# Designing a minibinder against a KorB domain

The target is a KorB domain: MLSPFGKVIRSARIQTSTTLTQLANFLNVSVSFLSAVENGRKPVPSTWRGKAEEFFSQHGLKADFSKEIALSSKQINLDGLPTQTANVLSRVSAVNFQRLSDDRVKEFLEALDKLEKEQNK

The starting binder: GLTEKDIEDFIKEEHEKNNESPESSAYDIADAFIEEHVKSEEDLKVLSEYAGIDDDFTYEDVLIGPDSSKYKKAAEKFADRIVELLNQ

Here is the predicted structure of the unmutated complex.
Amino acid sequence: MLSPFGKVIRSARIQTSTTLTQLANFLNVSVSFLSAVENGRKPVPSTWRGKAEEFFSQHGLKADFSKEIALSSKQINLDGLPTQTANVLSRVSAVNFQRLSDDRVKEFLEALDKLEKEQNK
Amino acid sequence: GLTEKDIEDFIKEEHEKNNESPESSAYDIADAFIEEHVKSEEDLKVLSEYAGIDDDFTYEDVLIGPDSSKYKKAAEKFADRIVELLNQ
């Protein structure tokens, strides 16, 4: 079963006519490791943030995979983050999203999307 | 066409790159090989003879992909052969 990362990467590889082998070589990993990550058998390494986008940019596709990488790694590494950022992430982790209604979760995610877009202006 | 040497070269190259024990990586190597290199019924025949994969695994099963039970069974059988090769 494809992970969120695997779905967007396969679509991007189709759009750019690039192969699993080419991407694996760029990421400096084996074809089998990349395949396992795409299929959700292994977590996405956090060090790939930005590198997948760089690969596809070199092949004519501008994309942002940061959300899919985060979802597929199932981890957020706090090392090296500013104190305010680490504190915010720690507070989010204390929320039991399963006890919230779908509408409340959607409102939260939309607020994050808005903030993200505002910071890029 | 696909040859037995092509299969064994891929396996050895992936093993060297993975820096993992054969038992922990063999399924991933098998799955990646089928995805990247099995492009025809003729390729599948070569692989099936090499790995001892049952006659009920067809090229349509390859196209359905790794979520099908026949594909998983074939990949597990190929993974067993990979472990044997790497532990020689």

All structures and outcomes here are predicted by computer models, and none has been measured in an experiment.

## The binder's first two helices

What happens if E14N, D28Q and E36L are made together? Binder E14 hydrogen-bonds to target V31 and S32, D28 forms salt bridges with target R41 and K42, and E36 hydrogen-bonds to target T21.

Prediction: The variant binds more weakly than the start and has no reliable docked arrangement. Losing these carboxylates probably removes polar anchors, but no single mutation can be blamed.

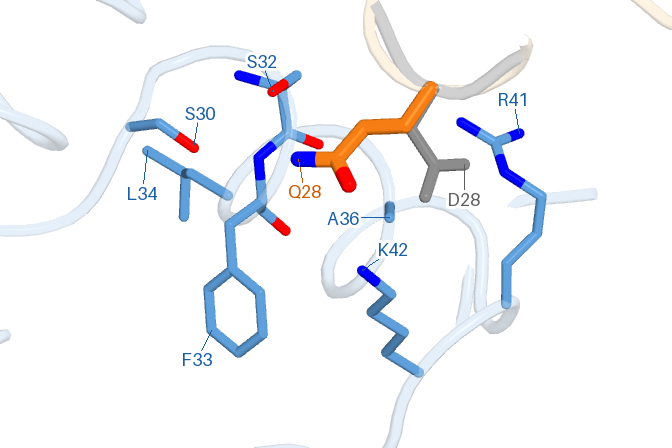
D28Q, overlaid on the earlier pose near target S32, A36, R41 and K42, with the old side chain gray, the new one orange and target residues blue. Dashes in these pictures mark polar contacts in a single prediction; a bond that most other predictions lack is treated as absent in the text.

Binder I29, in helix 2, rests against target S32. What does I29S do?

Prediction: Binding is weaker, and the model cannot place the binder with confidence. A small polar side chain may fail to supply isoleucine's packing.

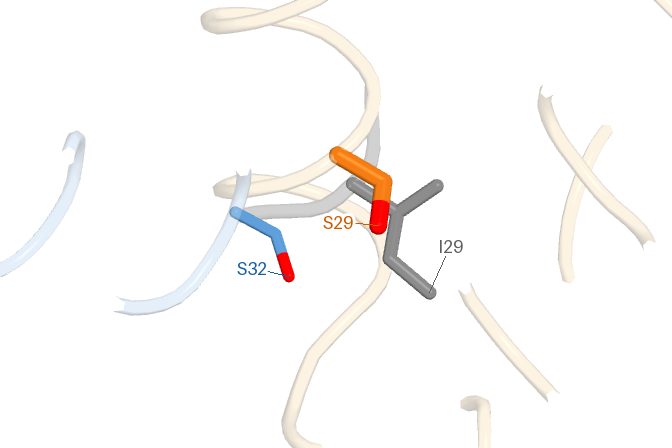
I29S beside target S32.

And what about I29N, which offers target S32 an amide in place of the same isoleucine?

Prediction: This variant also binds more weakly, again without a dependable pose. Both results suggest that position 29 needs nonpolar bulk, and the start remains the running best.

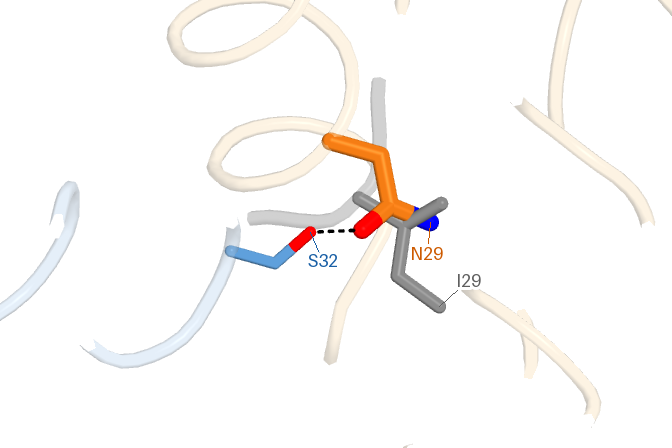
I29N beside target S32.

Binder E36 hydrogen-bonds to the backbone and side chain of target T21. What if E36D shortens it by one carbon?

Prediction: The variant binds more tightly and becomes the running best. D36 keeps those bonds, packs against target L20 and bonds to its backbone too. The shorter side chain probably seats the carboxylate better against the backbone NH groups. Elsewhere, binder D31 gains bonds to target S35 and N39, and P66 meets target L2, while D28 loses its salt bridge to target K42.

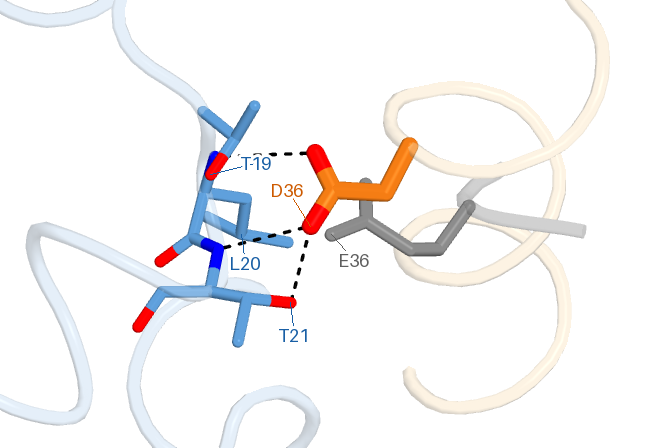
E36D with target T19, L20 and T21.

## Helix 2 and the loop facing the target's N-terminus

In a binder loop, D67 hydrogen-bonds to the backbone of target L2. How does D67P fare?

Prediction: It binds more weakly and is dropped. Proline packs against target L2, and the backbone of binder I64 gains a bond to target R10, but these apparently do not make up for the aspartate's hydrogen bond.

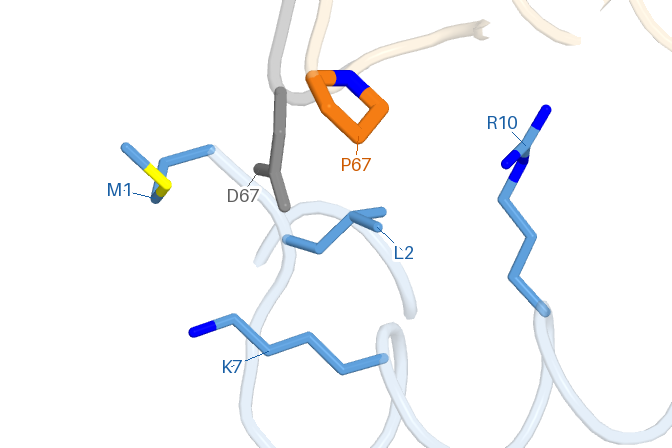
D67P near target M1, L2, K7 and R10.

Back in helix 2, D31 hydrogen-bonds to target S35 and N39. What follows from D31S?

Prediction: Binding is much tighter, and D31S joins E36D in the running best. Serine only grazes those partners, so its own contacts do not explain the gain. However, binder I64 gains a backbone bond to target R10, D67 packs against target L2, and E35 no longer sits close to the like-charged target E38. A smaller, neutral residue may let the whole interface settle with less repulsion.

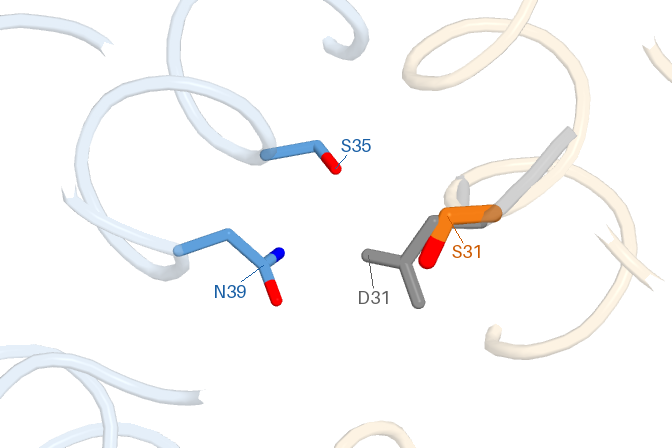
D31S with target S35 and N39.

Binder D67 now packs against target L2, bonds to its backbone and forms a salt bridge with target K7. What does D67P do in this setting?

Prediction: Here the variant binds much more weakly. Proline keeps only the packing, binder E14 loses contacts with target S30, V31 and S32, and E35 is back near target E38. The larger penalty may reflect how much more the aspartate now contributes.

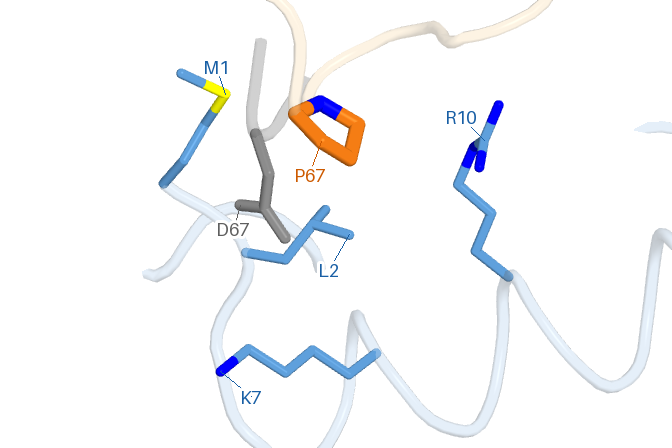
D67P in the S31 binder, near target M1, L2, K7 and R10.

Nearby, binder S69 makes no lasting contact with the target. What is the effect of S69L?

Prediction: Binding is about the same, and serine stays. Leucine finds no stable partner either, and the loss of a backbone bond from binder V62 to target R10 seems to cost little.

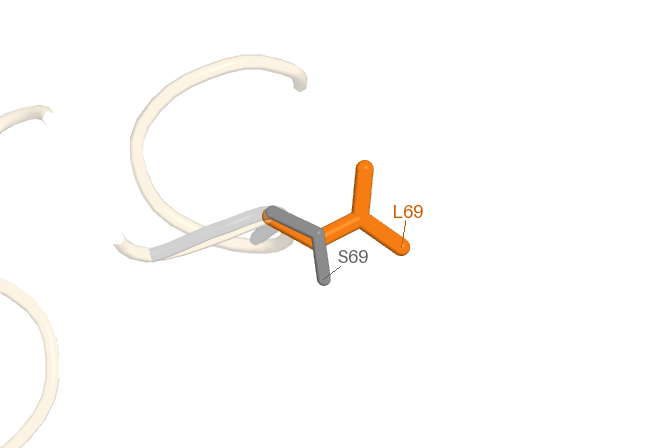
S69L, with no target residue close enough to show.

Binder P66 lies against target L2 and R10. What if P66E puts an acid there?

Prediction: The variant binds far more weakly, with no trustworthy pose. Although glutamate could in principle pair with arginine, proline's packing and its restraint on the loop probably matter more.

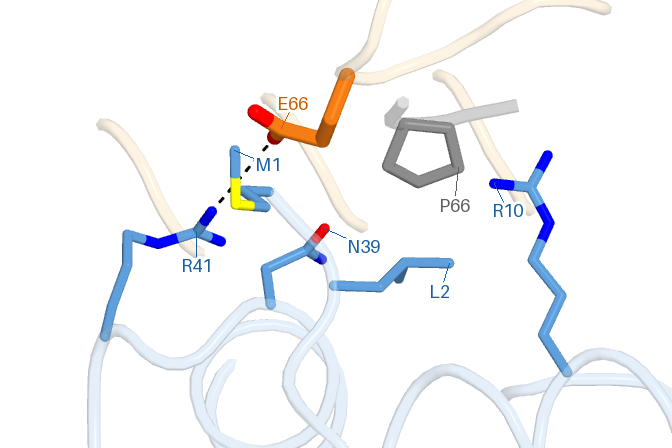
P66E among target M1, L2, R10, N39 and R41.

Binder D36 nestles against target T19 and L20 and hydrogen-bonds to target L20 and T21. How does the interface respond to D36Y?

Prediction: Binding becomes much weaker. Tyrosine still touches target L20 but bonds to target R10 instead, and the binder shifts. Binder A32 leaves target V31, and E35 loses a salt bridge to target R13. The ring is probably too large for a site suited to a short carboxylate, and new contacts with target S30 and K42 do not compensate.

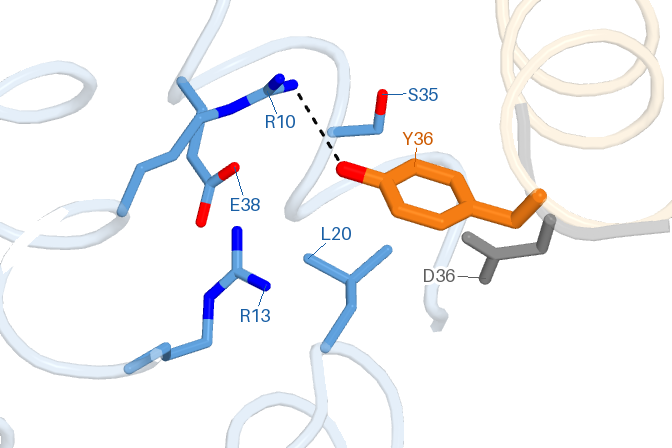
D36Y, with the old binder overlaid on the new pose, near target R10, R13 and L20.

Binder D28 packs against target S32, S35 and A36, hydrogen-bonds to the latter pair and forms a salt bridge with target R41. What happens when D28N removes its charge?

Prediction: The variant binds more weakly. N28 keeps some packing and bonds to target S35 through its backbone, but the salt bridge disappears and binder E14 loses contacts. Since the shape hardly changes, charge is the likely cause.

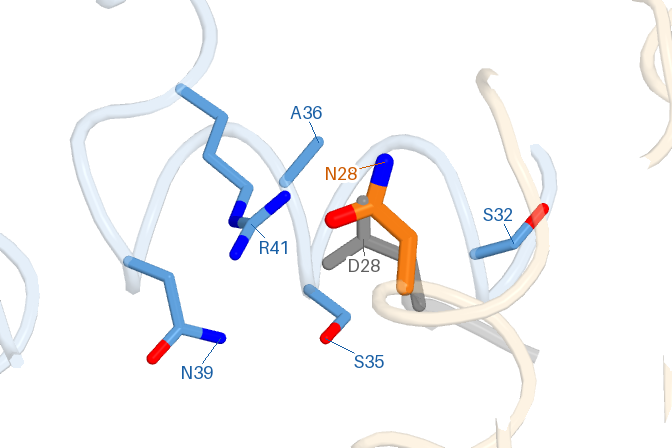
D28N with target S32, S35, A36, N39 and R41.

## Helix 4 and the adjoining loop

Binder L63 hydrogen-bonds through its backbone to target R10. What does L63T change?

Prediction: Binding is essentially unchanged, so leucine stays. Threonine makes the same backbone bond, which may be why the side chain matters little. Nearby contacts reshuffle, with binder E35 packing against target R10 and giving up its salt bridge to target R13.

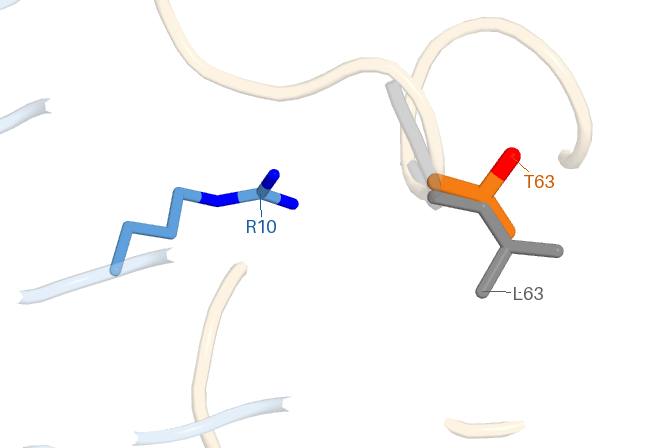
L63T beside target R10.

What about D67N, which puts an amide in place of the acid that engages target L2 and K7?

Prediction: Much weaker binding results. N67 keeps the packing and backbone bond with target L2 and even touches target M1, but lacks the salt bridge. Binder E14 also loses contacts, and E35 nears target E38. So close a substitution points to the importance of the negative charge.

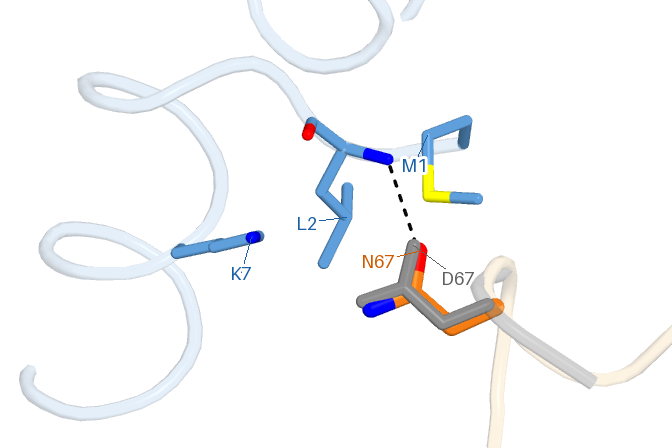
D67N with target M1, L2 and K7.

Binder E14 hydrogen-bonds to target S30, V31 and S32, E35 pairs with target R10 and R13, and P66 touches target L2 and R10. What do E14V, E35A and P66I do together?

Prediction: The variant binds far more weakly and cannot be reliably placed. Nonpolar side chains presumably cannot replace the acids' bonds, though the effects of the mutations cannot be separated.

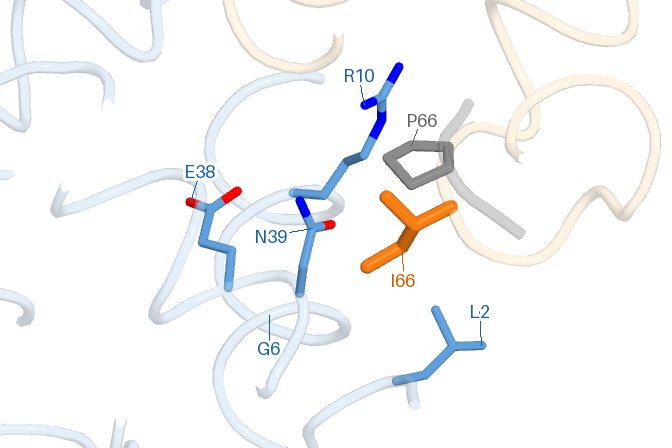
P66I near target L2, G6, R10, E38 and N39.

## Helices 1 and 5 and their neighbors

Binder K12 in helix 1, and K70 and K72 in helix 5, have no persistent target contacts. What comes of combining K12R, K70D and K72P?

Prediction: The variant binds more tightly, and all three mutations enter the running best. None of the new residues holds a target contact, but binder S31 now hydrogen-bonds to target N39, and P66 packs against that same residue. The effect may be indirect, through loop shape or overall charge, and cannot be assigned to one mutation.

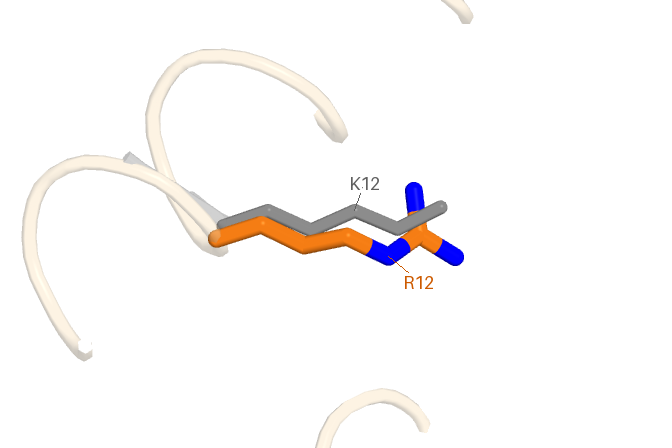
K12R, with no target residue near enough to draw.

Binder D67 still engages target L2 and K7. What if D67G removes its side chain?

Prediction: Binding is far weaker. Glycine keeps no regular contact, binder S31 and P66 let go of target N39, and E35 again approaches target E38. The loop has probably lost its anchor.

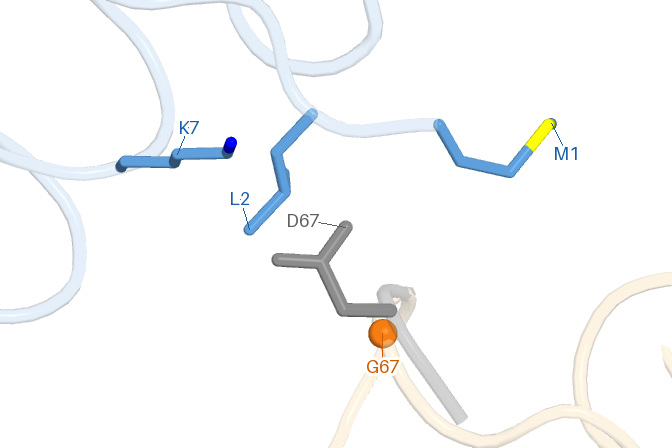
D67G near target M1, L2 and K7.

Binder E14 bonds to target S30, V31 and S32, N18 bonds to target S32, and S24 just brushes target R41. How does a variant with E14K, N18L and S24F fare?

Prediction: It binds much more weakly, with no convincing pose. Lysine and leucine side chains cannot accept the original hydrogen bonds, a plausible cause, although no mutation is isolated here.

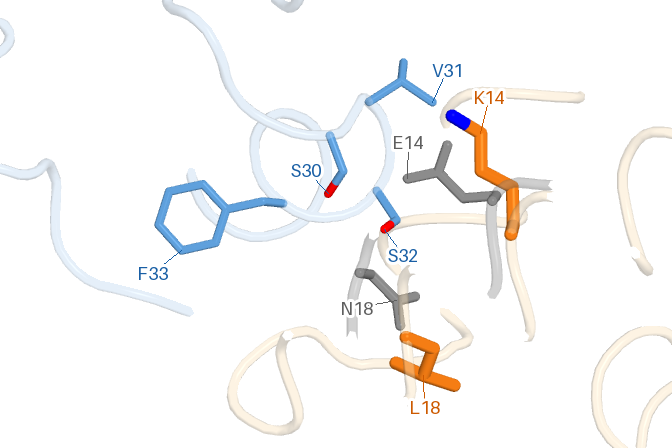
E14K and N18L, overlaid on the earlier pose near target S30, V31, S32 and F33.

## The whole interface

The best design carries K12R, D31S, E36D, K70D and K72P, and is predicted to bind much more tightly than the start.

Its sequence: GLTEKDIEDFIREEHEKNNESPESSAYDIASAFIEDHVKSEEDLKVLSEYAGIDDDFTYEDVLIGPDSSDYPKAAEKFADRIVELLNQ

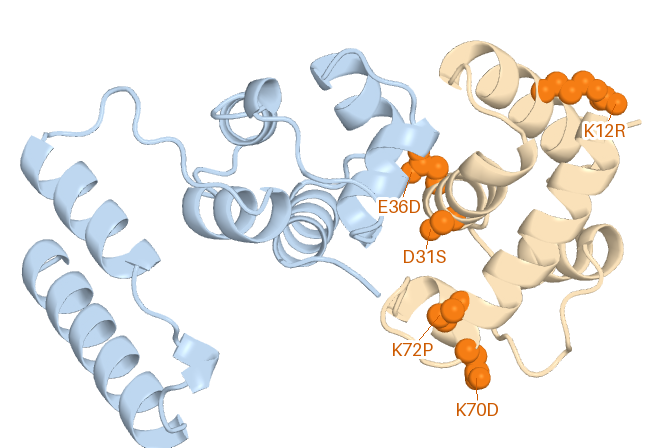
The final complex, with the target pale blue, the binder pale orange and side chains that differ from the start as orange spheres.

What does this target want from a binder? The predictions favor precisely placed acids: D36 against the backbone of target L20 and T21, D67 between target L2 and K7, and D28 beside target R41. They also favor small, neutral serine over aspartate at 31, near target N39, along with isoleucine at 29 and proline at 66.

Binder E14, facing target S30 to S32, and E35, paired with target R10, look worth keeping, although they change only alongside other mutations. Positions 63 and 69 tolerate the substitutions tried, and R12, D70 and P72 are favored as a group.

The predictions argue against removing the charge at 28 or 67, placing small polar residues at 29, forcing a bulky ring into 36, or trading the proline at 66 for an acid.